# Designing a Minibinder against a YdhG-like Domain-Containing Protein

The target here was a bacterial YdhG-like domain-containing protein, and the binder was a 93-residue minibinder. Both are numbered sequentially along the chains shown.

Target sequence: MKNSMDKPETITEYIAQFPPEIQDRLAAIRNLIRELVPEAVEVISYEMAALKYRKKILVYFAAFKNHIGYYATPHTNSAFGEELLHYKVGKGSIQFPHNEPLPLELIARLTLFKANLIDVKVNTEKTLTKSNSLKSIDSNP

Starting design: NYVRDYVKSFFESLIEKSIKKKGLKIKAKVYVEVKEEDGKLIIYVKIIFIDKNGNELEFEYVMEYAEFTDDDIDVIVDYVINKTIDNPNINTQ

Predicted complex (target, then binder):
Amino acid sequence: MKNSMDKPETITEYIAQFPPEIQDRLAAIRNLIRELVPEAVEVISYEMAALKYRKKILVYFAAFKNHIGYYATPHTNSAFGEELLHYKVGKGSIQFPHNEPLPLELIARLTLFKANLIDVKVNTEKTLTKSNSLKSIDSNP
Amino acid sequence: NYVRDYVKSFFESLIEKSIKKKGLKIKAKVYVEVKEEDGKLIIYVKIIFIDKNGNELEFEYVMEYAEFTDDDIDVIVDYVINKTIDNPNINTQ
């Protein structure tokens, strides 16, 4: 591990911390997401690489000793159930082992599913905000 | 302040429960502070893992309450757990 960057501020800096093989895997995910969702903005969040779409987190991803952690929501993980049986999964996390090829087609579908959820949520919020636009509640401490 | 105390307790409990569900045989201490900064409610989180030999690993996070989602806790906890498992100076057995 390089010690020249303890807290990266960009995905480029984050990726640079790792050995070349891991850099290639992280870059593949980064490039795929940028192609699928060109409007997404790159950030570092919670010490991980992340992208935001319409001001909401689209995805987080990070490299660990033996795997890439890809962080979809619990809703996304639940919707993809059987397709995830090969991988170790948590409530909203998926582990892609370094010793296997990245399943870029699956990652693409996970990412687009989340982007659609964001679109639905943002559009619903706009509808509710318009219907409540004259409501003003000021809660002072 | 009741709102700040509620938010503090809520976050501490949520993070502690999430870590416990991971099943590691390692002690975790969770500290949360809530402050109002520039009209925004800011959450400061510190998580300390302590193994049976007294070795510690510490994580710190800052987040804005209004931008927080339920998924953020699961992400943070998963990240810190994996970083703890990967750390050669910490015994997670």

Let me begin with how the starting design sat. Most of its interface came from one face of its second helix. There, the binder's Val75 nestled against the target's Met48, Tyr60 and Tyr71, while the binder's Tyr79 hydrogen-bonded to Glu47 and covered Met48 and Phe64. Asp72 and Asp78 hydrogen-bonded to the target's Tyr60 and Tyr71. Asp74 formed a salt bridge with Lys91, and Asp86 used its side chain to hydrogen-bond to the backbone of Lys65. Ile76 lay on Tyr46, and both Asn82 and Lys83 lay on Phe64. Beside the helix, Tyr61 on the third strand rested on Tyr46 and Glu47. The target therefore offered a largely aromatic surface with charges around it.

Both the structures and the binding outcomes were estimated by computer, and none has been measured. Each candidate was built on the best design so far, which I'll call the baseline.

## Lys83→Glu

For this binder, the mutation Lys83→Glu, on the second helix, was predicted to be binding-neutral, so the baseline stayed as it was. Lys83 had rested against the target's Phe64, and Glu83 did the same. The charge was reversed but the contact survived, which suggests that this spot did not depend on a positive charge.

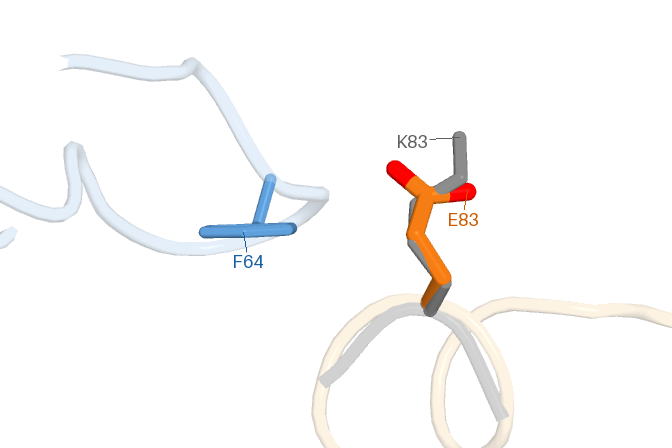
Close-up of Lys83→Glu beside the target's Phe64, with the old side chain in gray, the new one in orange and the target in blue. In every panel, a dashed line is a polar contact in that particular model; a bond that most other predictions lack is treated as absent in the text.

## Asn1→Asp, Tyr79→His and Asp86→Ile

For the variant combining Asn1→Asp, Tyr79→His and Asp86→Ile, the interface with the target was predicted to bind much worse, and the baseline was kept. Asn1, in a loop at the start of the chain, had made no steady contact. The two helix positions had more to lose: Tyr79 touched Glu47, Met48 and Phe64, and Asp86 held the backbone of Lys65. Isoleucine cannot replace aspartate's side-chain hydrogen bond, which may have contributed. The model gave no trustworthy placement for this variant, though, so its new contacts can't be read, nor can the blame be divided among the three mutations.

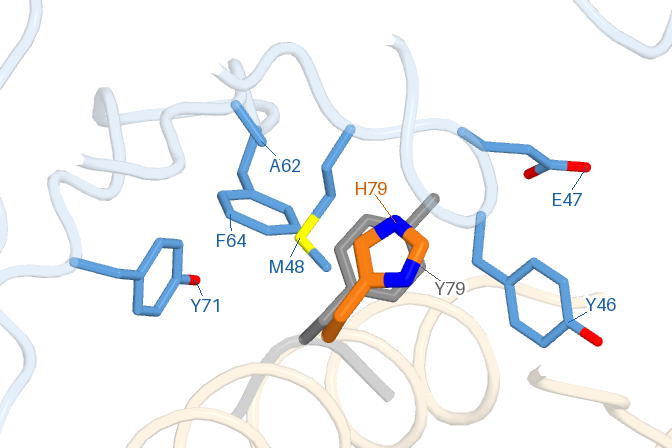
Close-up of Tyr79→His, with the target's Tyr46, Glu47, Met48, Ala62, Phe64 and Tyr71.

## Asp78→His

The Asp78→His variant was predicted to bind about as strongly as the baseline, which remained in place. Asp78, on the second helix, had both hydrogen-bonded to and packed against the target's Tyr71. His78 lost that hydrogen bond but still lay on Tyr71 and reached Ser93 as well. A plausible reading is that the larger aromatic ring made up in contact for what it gave away in hydrogen bonding.

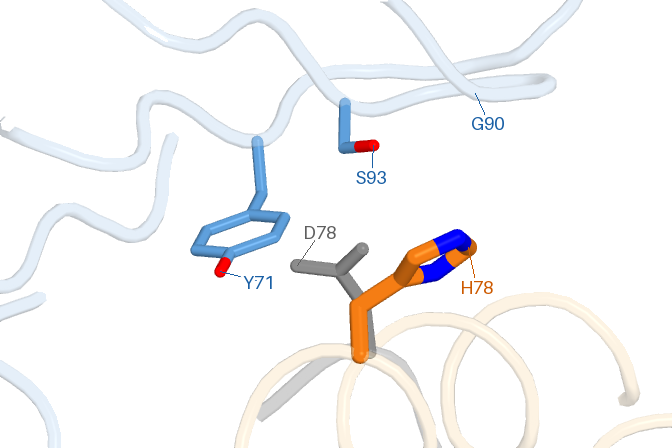
Close-up of Asp78→His, with the target's Tyr71, Gly90 and Ser93.

## Met63→Ile, Asp78→Ala and Tyr79→His

In terms of binding the target, Met63→Ile, Asp78→Ala and Tyr79→His together presumably made the binder on par with the baseline, which was not replaced. On the third strand, Met63 had only grazed the target's Tyr46, whereas Ile63 settled against it. On the helix, Ala78 kept some contact with Tyr71 but had no hydrogen bond to offer. His79 still covered Met48 and Phe64 but let go of Glu47, and the unchanged Val75 lost its contact with Met48. On paper that was more lost than gained, so the contacts don't fully explain the level result. Still, it suggested that histidine at 79 could be tolerated in some company.

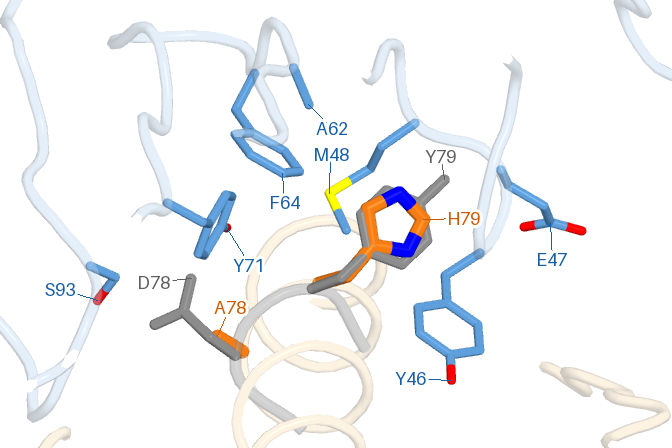
Close-up of Tyr79→His and Asp78→Ala, with the target's Tyr46, Glu47, Met48, Ala62, Phe64, Tyr71 and Ser93.

## Lys83→Ile

On this prediction, Lys83→Ile would make binding much weaker, so the baseline carried on unchanged. This was the same helix position where glutamate had made no difference. Lysine had lain along the target's Phe64, and one might expect a greasy isoleucine to enjoy that ring. Yet the model could not place this variant dependably, so there is no contact to blame. Lysine and glutamate are both charged and isoleucine is not, so perhaps the position needs a side chain at ease near water.

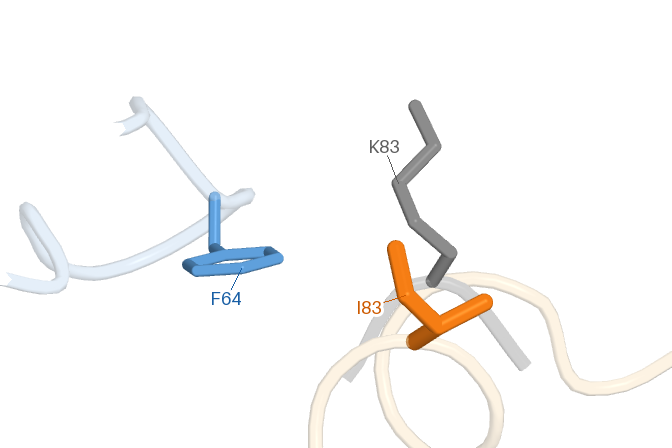
Close-up of Lys83→Ile, with the target's Phe64.

## Asn1→Ala, Asp72→His and Asp86→Trp

We assessed Asn1→Ala, Asp72→His and Asp86→Trp together; the binder was predicted to underperform the baseline by a wide margin, and the baseline held. Residue 1 touched nothing steadily before or after. His72 stayed on the target's Tyr46 and also packed against Tyr60, but the hydrogen bond that Asp72 had made to Tyr60 was gone. Trp86 spread over Phe18, Ala63, Phe64 and Lys65, at the cost of Asp86's hydrogen bond to the Lys65 backbone. So the candidate gained contact and was still predicted to be far poorer. Losing two hydrogen bonds may be part of the reason, but the mutations came as a set.

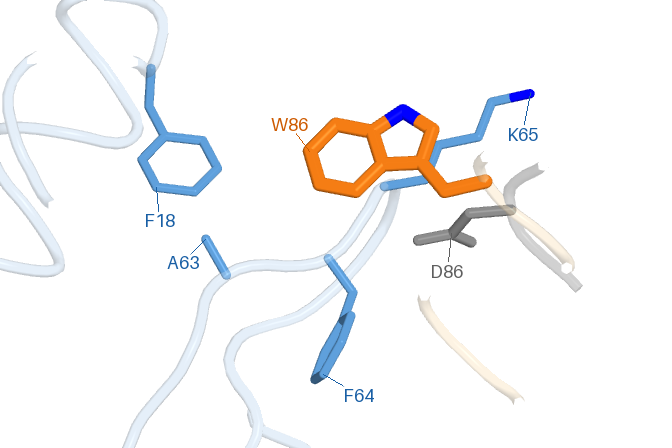
Close-up of Asp86→Trp, with the target's Phe18, Ala63, Phe64 and Lys65.

## Val75→Arg

For this binder, Val75→Arg was predicted to hinder binding severely, and the baseline stayed. Val75 sat in the middle of the helix's contact face, against the target's Met48, Tyr60 and Tyr71. Arginine is much larger and carries a charge, and a site that had held a compact, greasy side chain probably had no good place for it. The model offered no reliable placement for the variant, so that remains an inference. Here, at least, the mutation stood alone, and the predicted loss belongs to it.

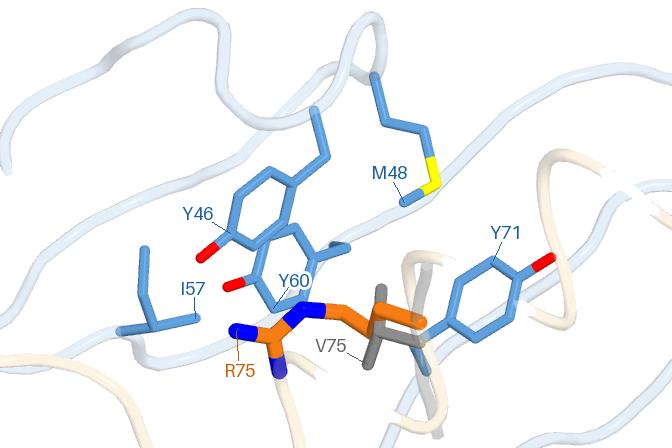
Close-up of Val75→Arg, laid onto the earlier design's pose, with the target's Tyr46, Met48, Ile57, Tyr60 and Tyr71.

## Tyr61→Phe

For the Tyr61→Phe variant, the interface with the target was predicted to bind better, and this candidate became the new baseline. The change on the third strand was tiny: one hydroxyl group removed. Tyr61 had packed on the target's Tyr46 and Glu47 without a hydrogen bond to either, and Phe61 kept both contacts. The neighboring Met63 now packed on Tyr46 too. Probably the hydroxyl had been earning nothing there, and the plainer ring suited the surface better.

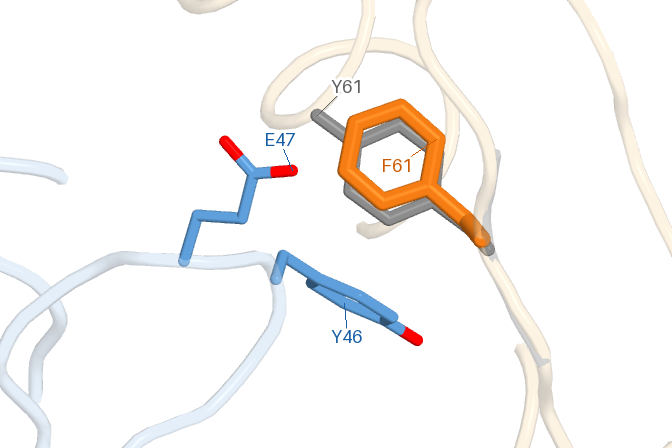
Close-up of Tyr61→Phe, with the target's Tyr46 and Glu47.

## Lys17→Glu

The Lys17→Glu variant, built on the Phe61 baseline, was predicted to bind as strongly as that baseline, which was retained. Residue 17 is on the first helix, and neither the lysine nor the glutamate made a steady contact with the target. With nothing in reach, reversing the charge probably had little to act on.

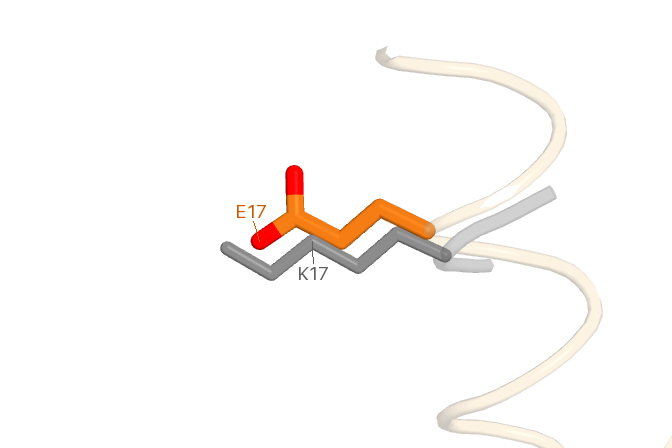
Close-up of Lys17→Glu, with no target residue close enough to be drawn.

## Lys46→Arg

In terms of binding the target, Lys46→Arg presumably left the binder on par with the baseline, so nothing was carried forward. This residue of the binder's second strand touched no target residue steadily in either form. It was also a mild swap, one positive charge for another, and a level outcome fits both facts.

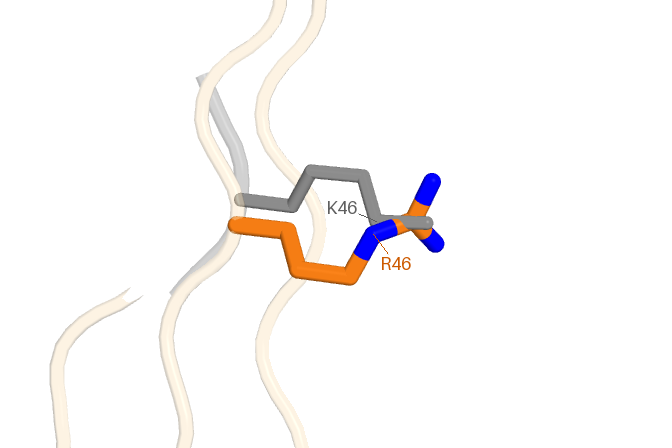
Close-up of Lys46→Arg, with no target residue close enough to be drawn.

## Asp78→Glu, Tyr79→His and Lys83→Ile

On this prediction, Asp78→Glu, Tyr79→His and Lys83→Ile together would make binding far weaker, and the baseline was left alone. Glu78 still lay on the target's Tyr71 but hydrogen-bonded to Ser93 instead. His79 kept Met48 and Phe64 and lost Glu47. Ile83 did pack on Phe64 this time, and the binder's Asp74 formed a salt bridge with Lys91. These contacts look respectable, and they don't account for so large a drop. Isoleucine at 83 had been predicted to do badly alone, which makes it a suspect, though this set cannot prove it.

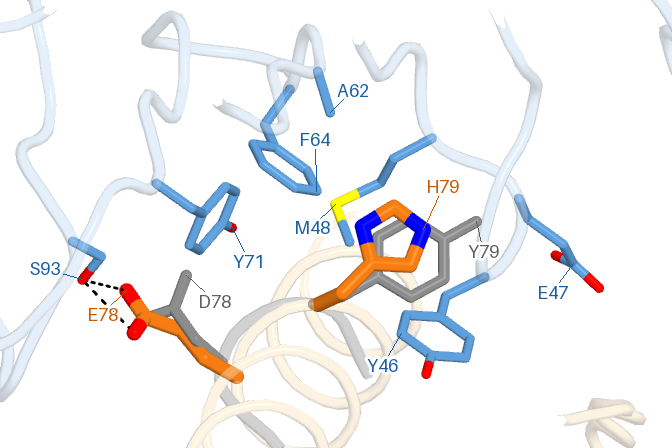
Close-up of Tyr79→His and Asp78→Glu, with the target's Tyr46, Glu47, Met48, Ala62, Phe64, Tyr71 and Ser93.

## Phe61→Asn, Asp71→Glu and Asp72→Glu

We assessed Phe61→Asn, Asp71→Glu and Asp72→Glu together; the binder was predicted to underperform the baseline, which stayed in place. Phe61 had packed on the target's Tyr46 and Glu47, but Asn61 scarcely met Tyr46. Glu72 preserved the hydrogen bond to Tyr60 and gave up the packing on Tyr46. Meanwhile, Glu71 held on to Pro74 and added Thr73, and the binder's Asp74 picked up a salt bridge with Lys91. The likeliest weakness was the thinner cover over Tyr46, since asparagine is small and polar where an aromatic ring had been, but the three changes were not separated.

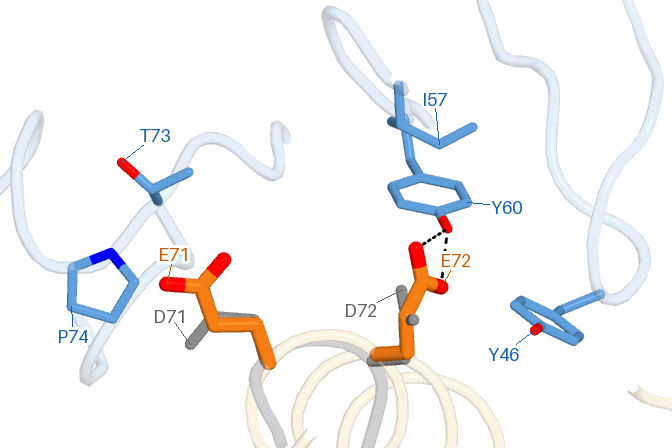
Close-up of Asp72→Glu and Asp71→Glu, with the target's Tyr46, Ile57, Tyr60, Thr73 and Pro74.

## Lys17→Glu, Phe68→Leu and Asp74→Tyr

For this binder, Lys17→Glu, Phe68→Leu and Asp74→Tyr together were predicted to help binding, and the trio was carried forward as the new baseline. Glu17, which had found no partner when tried alone, now formed a salt bridge with the target's Lys91. On the second helix, Asp74 had only brushed Lys91 in the previous baseline, while Tyr74 packed on both Lys91 and the target's Pro74. Leu68, in a loop, made the same faint contact with Tyr46 as Phe68 had. A plausible reason is the fuller engagement of Lys91, by opposite charge and by an aromatic ring. Lys17→Glu had been predicted neutral by itself, so the gain needed something else in the set, but we can't say which part.

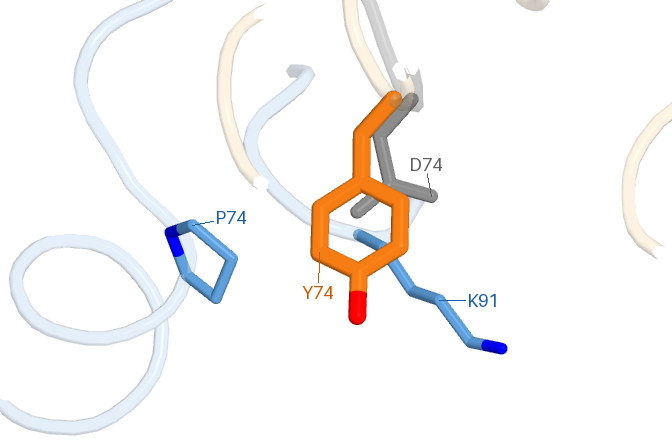
Close-up of Asp74→Tyr, with the target's Pro74 and Lys91.

## Val62→Ala

For the Val62→Ala variant, the interface with the target was predicted to bind no differently, and the baseline stood. Val62, on the third strand, had only a marginal contact with the target's Tyr46, and Ala62 had much the same. Trimming a side chain that contributes so little to the interface would be expected to cost little.

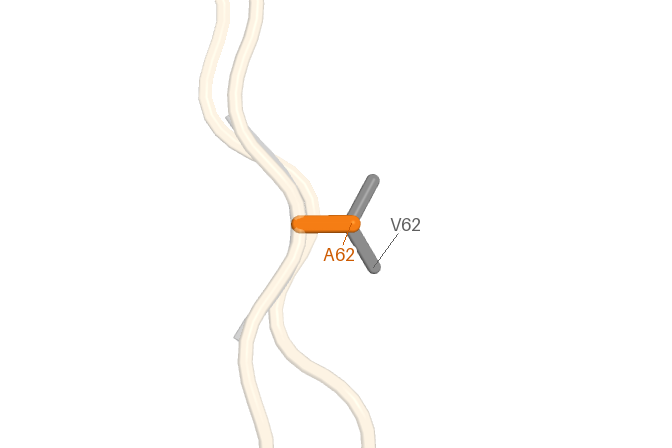
Close-up of Val62→Ala, with no target residue close enough to be drawn.

## Asp78→Leu, Tyr79→Trp and Asn82→Glu

The variant with Asp78→Leu, Tyr79→Trp and Asn82→Glu was predicted to bind less strongly, and the baseline was kept. Leu78 dropped both the hydrogen bond and the packing with the target's Tyr71, leaving a faint touch on Ser93. Trp79 still covered Glu47, Met48 and Phe64, without tyrosine's hydrogen bond to Glu47. Glu82 stayed on Phe64 and added a hydrogen bond to Gln95. Nearby, the binder's Tyr74 hydrogen-bonded to the backbone of Lys91 but came away from Pro74. The two lost hydrogen bonds on the helix may have outweighed the new ones, although no single mutation can be held responsible.

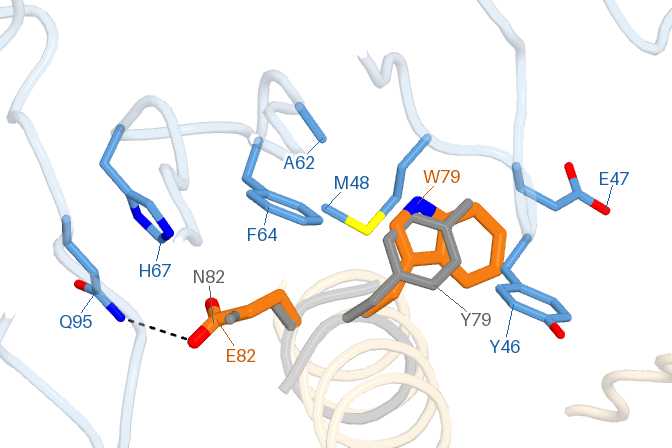
Close-up of Tyr79→Trp and Asn82→Glu, with the target's Tyr46, Glu47, Met48, Ala62, Phe64, His67 and Gln95.

## Asp71→Gln

In terms of binding the target, Asp71→Gln presumably made the binder on par with the baseline, which was not displaced. Asp71, near the start of the second helix, had packed on the target's Pro74. Gln71 gave that up, packed on Ala72 instead, and used its side chain to hydrogen-bond to the backbone of Ala72 and Gly92. One set of contacts seems to have been traded for another of similar worth, with no sign that the negative charge was needed.

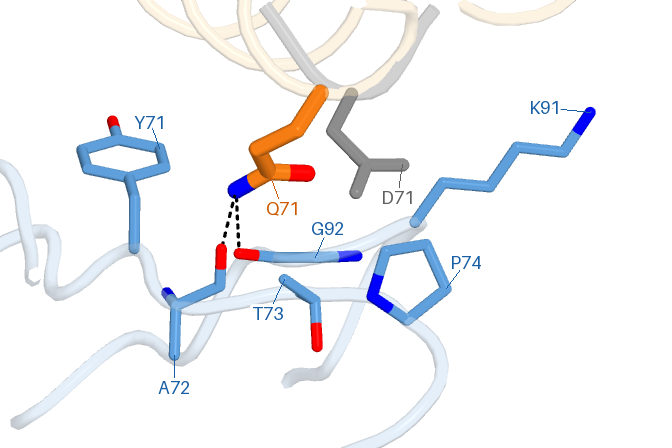
Close-up of Asp71→Gln, with the target's Tyr71, Ala72, Thr73, Pro74, Lys91 and Gly92.

## The final design

The best design overall was therefore the baseline that entered that last comparison. It carried Tyr61→Phe, Lys17→Glu, Phe68→Leu and Asp74→Tyr, and it was predicted to bind far better than the starting design.

Final design: NYVRDYVKSFFESLIEESIKKKGLKIKAKVYVEVKEEDGKLIIYVKIIFIDKNGNELEFEFVMEYAELTDDDIYVIVDYVINKTIDNPNINTQ

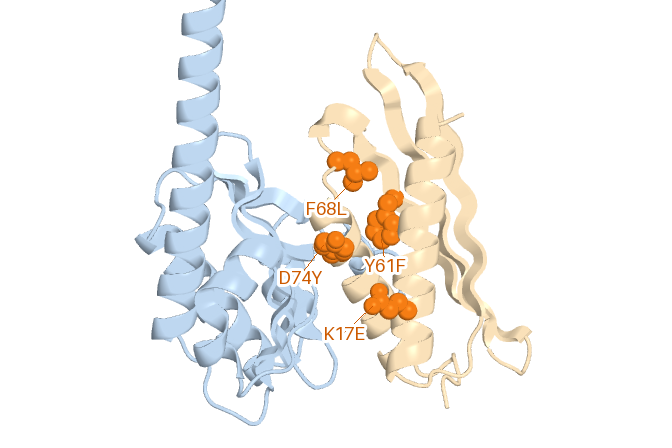
The whole final complex, with the target in pale blue, the binder in pale orange, and the side chains that differ from the start as orange spheres.

## What this target wants from a binder

The predictions favor a binder that lays its second helix across the target's aromatic patch and supports it from the third strand. At position 61, they favor a plain aromatic ring against Tyr46 and Glu47: phenylalanine was predicted to beat tyrosine, and small, polar asparagine appeared only in a weaker set. At 75, they favor a compact, greasy side chain among Met48, Tyr60 and Tyr71, and they warn clearly against arginine.

Position 83, beside Phe64, accepted lysine or glutamate in the predictions, but isoleucine is best avoided. At 78, aspartate and histidine were predicted to do equally well next to Tyr71. Alanine passed in company, while glutamate and leucine appeared only in losing sets. Tyrosine looks the safest choice at 79, where it reaches Glu47, Met48 and Phe64. Histidine's record there was mixed, and tryptophan was tried only in a weaker combination.

Aspartate remains the sensible choice at 72 and 86, where it hydrogen-bonds to Tyr60 and to the backbone of Lys65. Every replacement came in a losing group, so the case is suggestive rather than settled. Position 71 can be aspartate or glutamine.

Around Lys91, the predictions favor glutamate at 17 together with tyrosine at 74, though their separate shares are unknown. Positions 46 and 62 hardly met the target, and the conservative changes tried there were predicted to alter little. The broader caution is that extra contact alone is a poor guide: tryptophan at 86 touched more of the target, yet its candidate was predicted to bind far worse.